User: How does an antibody grip a surface where acidic side chains, which prefer water, lie beside exposed hydrophobic ones? My target is pyruvate synthase subunit PorD.

Target sequence: MAFNGGVVSEPGSTRRNKTGSWRTFKPILDKEKCNDCDNCIMFCPEGVINKEHDINYDFCKGCGICAEECPVEAIKMIRE

Starting Fv: VH: QVQLVQSGSELKKPGASVKVSCKASEYSFGSLILNWVKQAPGQGFEWMGWIIAFNGRQTYAQGFTGRFVFSLDTSVSTAYLQISSLKAEDTATYYCANRKRSTLQYWGQGTTVTVSS VL: DVVMTQTPPSLPVNPGEPASISCRSSQSLVNSKGNNYLHWYLQKPGQSPQLLIYKASNRFSGVPDRFSGSGSGTDFTLKISWVEAEDVGVYFCSQGLGDSSTFGGGTKLEIK

The two are predicted to dock like this:
Amino acid sequence: MAFNGGVVSEPGSTRRNKTGSWRTFKPILDKEKCNDCDNCIMFCPEGVINKEHDINYDFCKGCGICAEECPVEAIKMIRE
Amino acid sequence: QVQLVQSGSELKKPGASVKVSCKASEYSFGSLILNWVKQAPGQGFEWMGWIIAFNGRQTYAQGFTGRFVFSLDTSVSTAYLQISSLKAEDTATYYCANRKRSTLQYWGQGTTVTVSS
Amino acid sequence: DVVMTQTPPSLPVNPGEPASISCRSSQSLVNSKGNNYLHWYLQKPGQSPQLLIYKASNRFSGVPDRFSGSGSGTDFTLKISWVEAEDVGVYFCSQGLGDSSTFGGGTKLEIK
């Protein structure tokens, strides 16, 4: 698994449009496995994961942090 | 598995500045939450804060909100810790470490900064 | 601010004997689902720290089974069933609940 987050722009250049079309991989969250630790919400750089653990794919850039931080591996990065 | 390689140790005078680098595996850089940790000689660890490599969002621990600046150069997969107006109490080994699943799993080898008058 | 208190600060042990290290947190480290965000690290002489135990009781990859962790909430223990010369170093507990990483003061394990 290799993600560079799908982002080719400089850090911080993120909010001009719907940025989800830039990603190569997207996170899939399995709510059955989730233990509600909220690491994914806390560290999502774009703030696209809500308290119900739904991911707003319109703005998710595919950085993979949520999958890396999930202690129960409830989040997988899949190729689009 | 990320590997973190830090810049070499530095001897500085009070009032100078230092910039410590932490270079990461390029293909994984944007997924890293890089933490900086201070270990003064013979002491335990003080967590200094983190920076998200993806977009530079950062947090500083209380006590590290003034003279300490985290930054990134994504073109070379590198994070930096800059300490300005160095004081003797800044003498320490500084580590970068990647946070994964609530732990600091991957640590750089450390950079010792010695501030001596 | 979470304060982590380790005891003892120094632990001289004969080879082959057991060792036990205590860590107390000023706040509960258990989340709403019962997971304890308490971790143990070892810093061998001249080295950077390495993770030993995560989430109170889980051995990290490559850690011998003579190391075990226990506890919940605010009180945690690291045990070494029998101490070997390679175990020398400073042991740190750390909390990982939330976005910070607060460390205990350390326990220096030495061979008598």

Model: In general, it must cover the nonpolar parts while giving buried polar groups partners. Here VH I33, W50, I52 and F54 cover a patch around target F43, P45 and I65, while VH R99, K100 and R101 form salt bridges with target E69, E68 and E73, respectively. Numbering is sequential along each chain. All structures and outcomes here are computed predictions, plausible but untested.

User: Claim: the VH R101I/S102D variant and the starting design bind about equally. True or false?

Model: False; the variant is predicted to bind far worse. In CDR-H3, R101 normally rests on target P71 and pairs with E73, while VH S102 hydrogen-bonds to target N39. The variant has no reliable pose, but removing a positive charge and adding a negative one probably suits this acidic surface poorly.

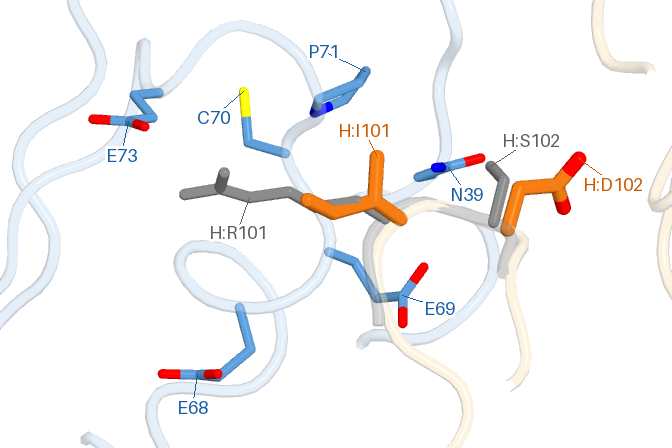
VH R101I/S102D near target N39, E69, P71 and E73, with old side chains gray, new ones orange and target residues blue. Throughout, dashed lines are the polar contacts of just the one model drawn; some don't hold up in repeat predictions, and the text doesn't count them.

User: Can you say whether the binder attaches better after VH F54M/K100R with VL Y37M?

Model: No, it is expected to attach far less well. VH F54 lies against target P45, K61 and C63, VH K100 pairs with target E68, and VL Y37 grazes target P71. The new contacts are uncertain, so no single substitution can be blamed.

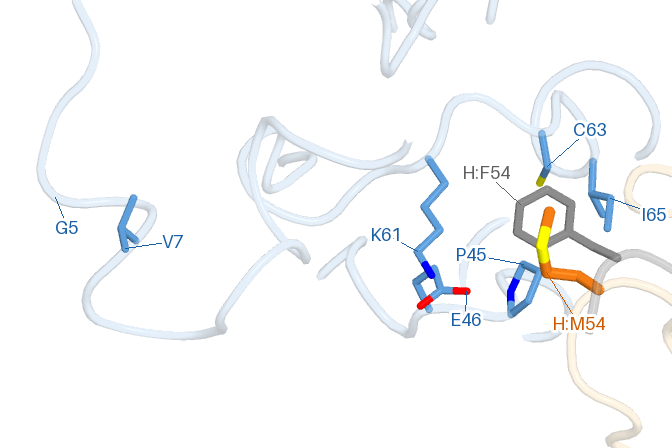
VH F54M beside target P45, K61 and C63.

User: Hypothetically, would VH N55D make binding worse or better?

Model: Neither, by prediction. This CDR-H2 residue loses its hydrogen bond to the backbone of target P45 but still rests against that proline. Aspartate lacks the amide donor, so the tie suggests that bond contributes little. The starting design stays.

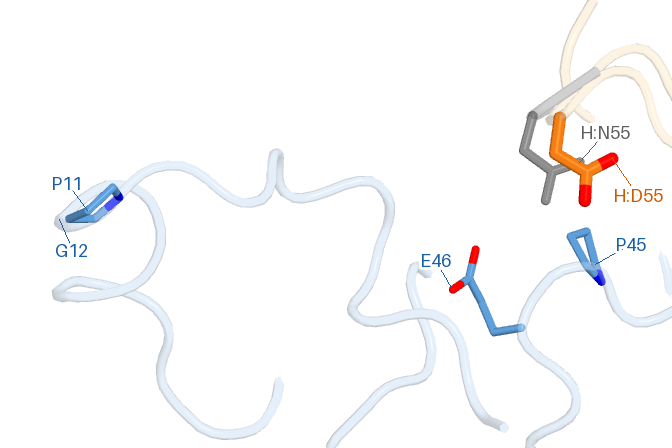
VH N55D beside target P45 and E46.

User: Claim: VH F54L with VL Y37E leaves binding about the same. True or false?

Model: False; predicted binding is far worse, with no dependable pose. Leucine removes the aromatic face lying on target P45, and glutamate puts a negative charge near target C37 and P71. Either could be costly.

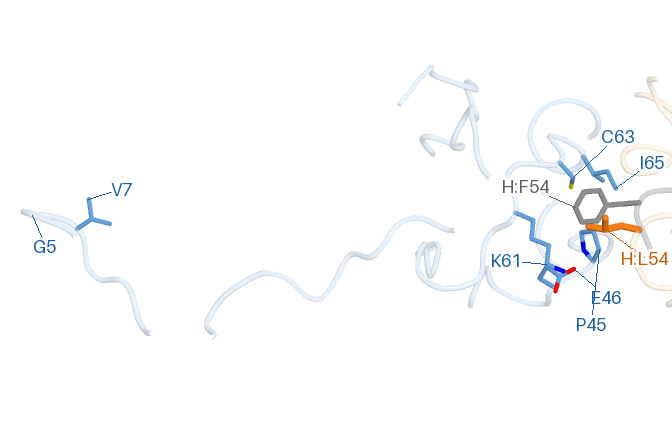
VH F54L beside target P45, K61 and C63.

User: Does the binder attach better after VH F54L/N55D/R57N?

Model: No, it is predicted to attach less well, and its placement is unclear. VH N55D is neutral alone, so suspicion falls on losing the VH F54 ring or shortening VH R57, which reaches the backbone of target M42 with a hydrogen bond.

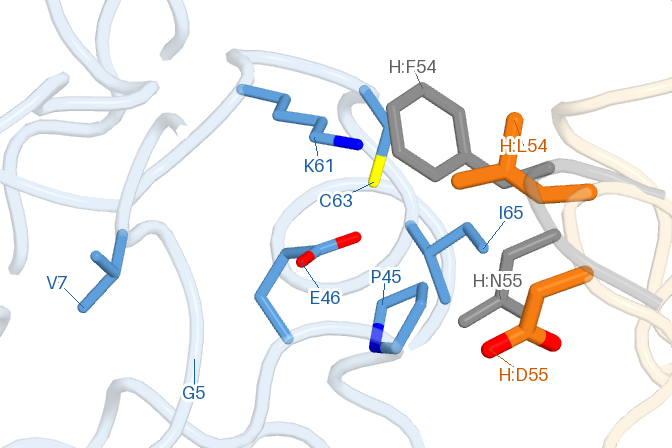
VH F54L/N55D near target P45, E46 and C63.

User: Would VH G30K/I33S with VL N31Q make binding worse or better?

Model: Far worse, as modelled. VH G30 and VL N31 only skim the target, whereas VH I33 sits against target F43, I65 and E69. A small, polar serine plausibly leaves that patch poorly covered, though no trustworthy pose confirms it.

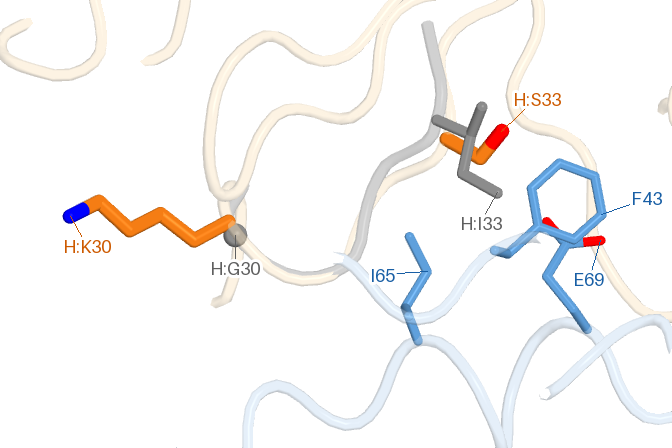
VH G30K/I33S with target F43, I65 and E69.

User: Claim: VH K100Y binds about as well as the starting design. True or false?

Model: False; it is predicted to bind worse. The lysine lies along target E68 and forms a salt bridge with it. Where tyrosine settles is uncertain, but it cannot supply that charge, which probably explains the loss.

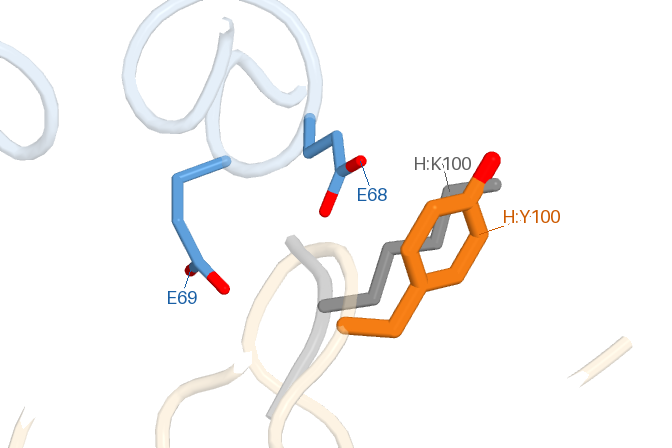
VH K100Y beside target E68 and E69.

User: Does attachment improve after VH S31N with VL N35D/D99T?

Model: Yes, the predicted attachment is better, making this the best design so far. VL D35 gains a hydrogen bond to target N35. VL T99 keeps the aspartate's contacts with target M42 and F43, without a charge against those nonpolar residues. VH N31, like the serine, only brushes the target. Meanwhile VH I33 loses contact with target E69, and VH S102 its bond to target N39. Either VL substitution could explain the gain, but neither is isolated.

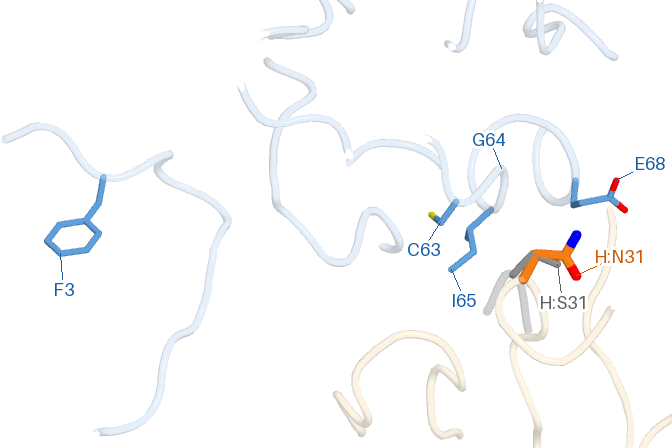
VH S31N near target G64, I65 and E68.

User: Building on that, would VL Y37W/K55R/G98A make binding worse or better?

Model: Far worse, by prediction. In the best design so far, VL Y37 hydrogen-bonds to target N35, and VL K55 to the backbone of target P71. Tryptophan still touches P71, but those bonds vanish, as does that of VL N31 to the target N35 backbone. VL A98 stays peripheral. The larger side chains seem to disrupt a polar network.

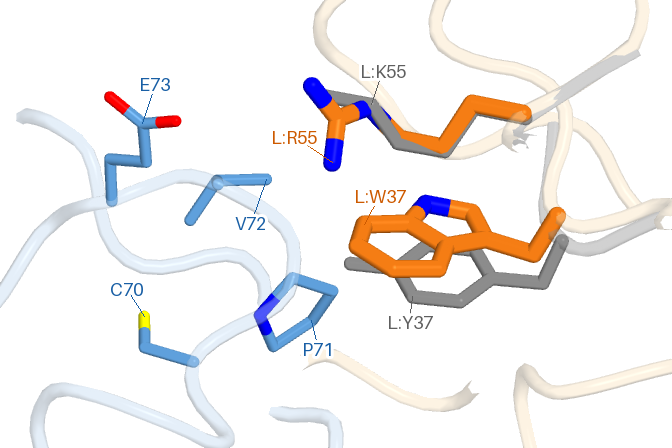
VL Y37W/K55R near target P71 and V72.

User: Claim: VH N31I and the best design so far bind about equally. True or false?

Model: False; the variant is predicted to bind better and is carried forward. Where asparagine only grazes the surface, isoleucine in CDR-H1 nestles against target G64, I65 and E68. This lone substitution earns the credit, probably by extending the hydrophobic contact around target I65.

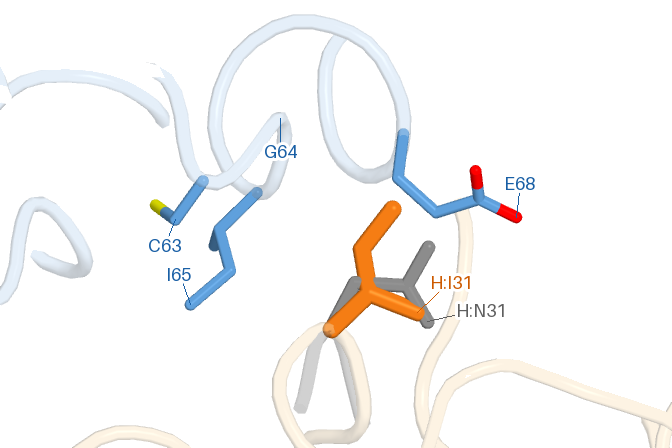
VH N31I beside target G64, I65 and E68.

User: Does the binder attach better after VH F29L with VL G98H?

Model: No, it is expected to attach less well. Neither residue at VH 29 holds the target, and VL H98 loses glycine's faint contact with target N39 and M42. VH I31 also slips off target I65, suggesting an indirect effect that the contacts do not fully explain.

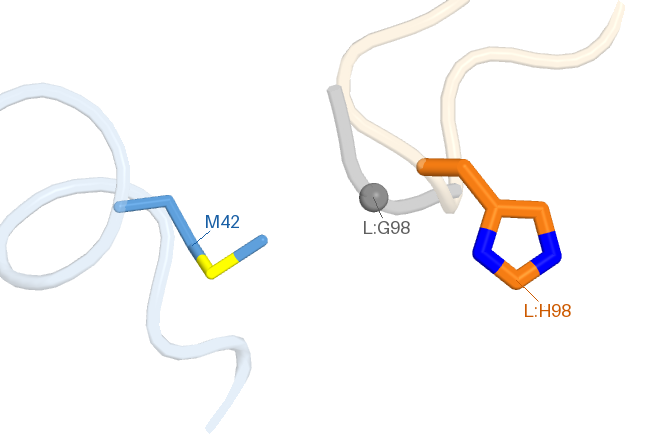
VL G98H with target M42.

User: Hypothetically, would VH R99F/S102E with VL Y37M weaken or strengthen binding?

Model: Weaken it greatly, as computed. VH F99 still meets target F43 but loses the salt bridge to E69. VH E102 loses the backbone hydrogen bond to that same glutamate, and VL M37 gives up target N35 and P71. New contacts from VH I52 and R101 apparently cannot compensate.

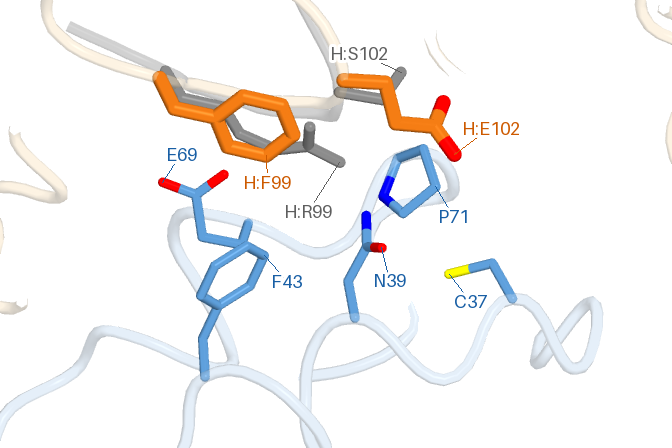
VH R99F/S102E near target N39, F43 and E69.

User: Claim: VH I52L/F54Y leaves binding about the same. True or false?

Model: False; predicted binding is better, and both substitutions are kept. VH Y54 holds target P45 and C63, trading F3 and K61 for I65. VH L52 eases away from target F43, and VH N55 loses its bond to target P45. The ring may fit better near target I65, but this step cannot separate the substitutions.

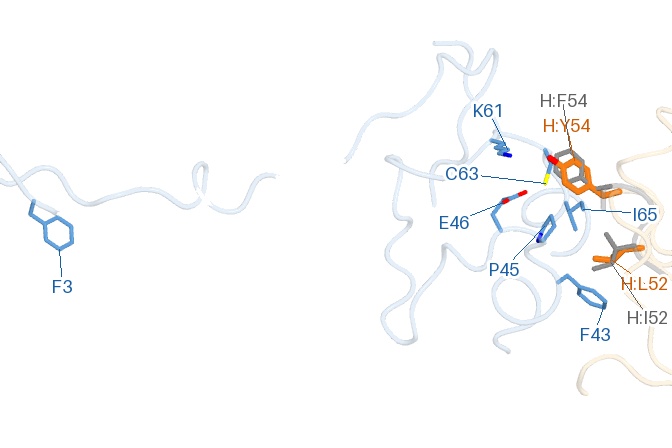
VH I52L/F54Y near target F43, P45, C63 and I65.

User: Does attachment improve after VH I31Y with VL Y37F/K55W?

Model: No, modelled attachment is weaker. VH Y31 loses target G64. VL F37 and W55 both touch target P71, but the hydrogen bonds to target N35 and the P71 backbone disappear, along with the salt bridge from VH R99 to target E69. The contacts gained seem a poor exchange for these polar pairings.

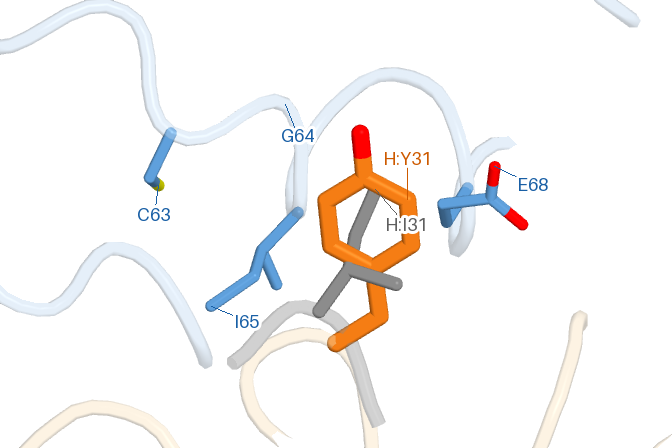
VH I31Y beside target G64, I65 and E68.

User: Would VH I31T/R101Y make binding worse or better?

Model: Far worse, by prediction. VH T31 only skims the surface that isoleucine covers. VH Y101 still lies on target C70, P71 and E73, but loses the backbone hydrogen bond to E69 and brings no positive charge. Looser packing and poorer charge matching may both contribute.

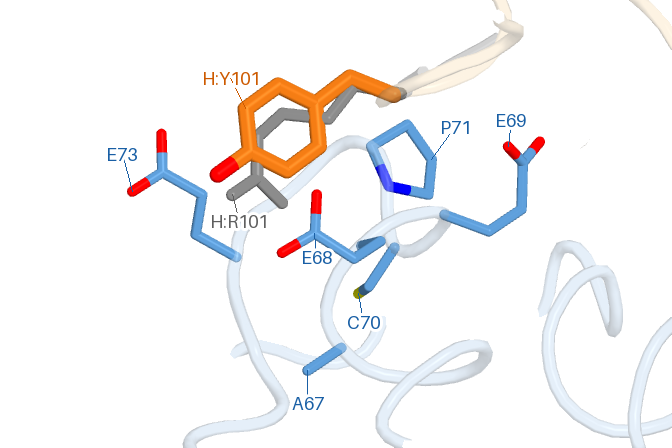
VH R101Y near target E68, E69, P71 and E73.

User: Claim: VH I31F/R99D and the best design so far bind about equally. True or false?

Model: False; the variant is expected to bind far worse and has no convincing pose. Aspartate probably repels target E69, the arginine's partner, and phenylalanine may be too bulky for the isoleucine's place beside target G64.

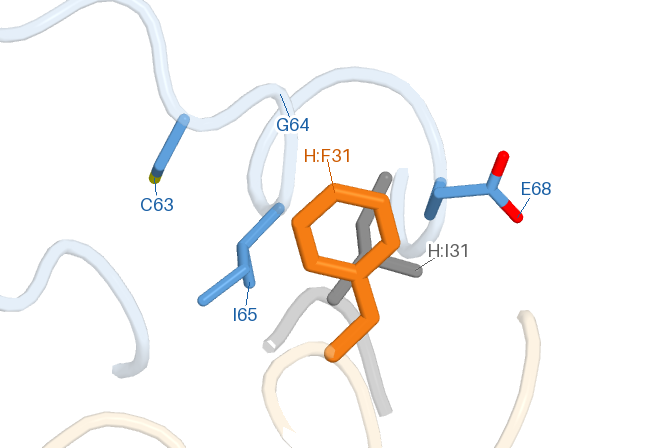
VH I31F beside target G64, I65 and E68.

User: Which design comes out best overall?

Model: The one carrying VH S31I/I52L/F54Y and VL N35D/D99T. It is predicted to bind far better than the start, with moderate confidence in its interface.

Final sequence: VH: QVQLVQSGSELKKPGASVKVSCKASEYSFGILILNWVKQAPGQGFEWMGWILAYNGRQTYAQGFTGRFVFSLDTSVSTAYLQISSLKAEDTATYYCANRKRSTLQYWGQGTTVTVSS VL: DVVMTQTPPSLPVNPGEPASISCRSSQSLVNSKGDNYLHWYLQKPGQSPQLLIYKASNRFSGVPDRFSGSGSGTDFTLKISWVEAEDVGVYFCSQGLGTSSTFGGGTKLEIK

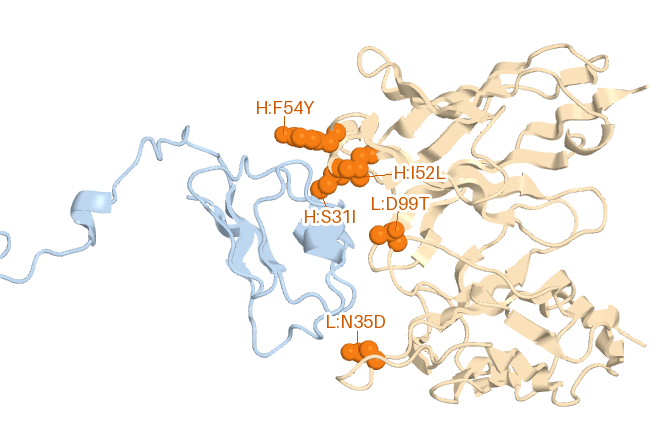
The final complex, with the target pale blue, the binder pale orange and side chains that differ from the start as orange spheres.

User: What does this target want from a binder?

Model: The predictions favor hydrophobic cover beside positive charge. Over target F43, P45 and I65, that means isoleucines at VH 31 and 33 and aromatic rings at VH 50 and 54. Facing target E69, E68 and E73, it means basic residues at VH 99 to 101, followed by a small serine. VL contributes hydrogen bonds from N31, D35 and Y37 to target N35, and from VL K55 to the backbone of target P71, with uncharged VL T99 against target M42 and F43.

The evidence is cleanest for VH I31 and K100, where single substitutions change the outcome; the rest leans on contacts and combined changes. The predictions disfavor acidic residues or lost positive charge in CDR-H3, removal of the VH 54 ring, and bulky replacements that sacrifice the VL hydrogen bonds.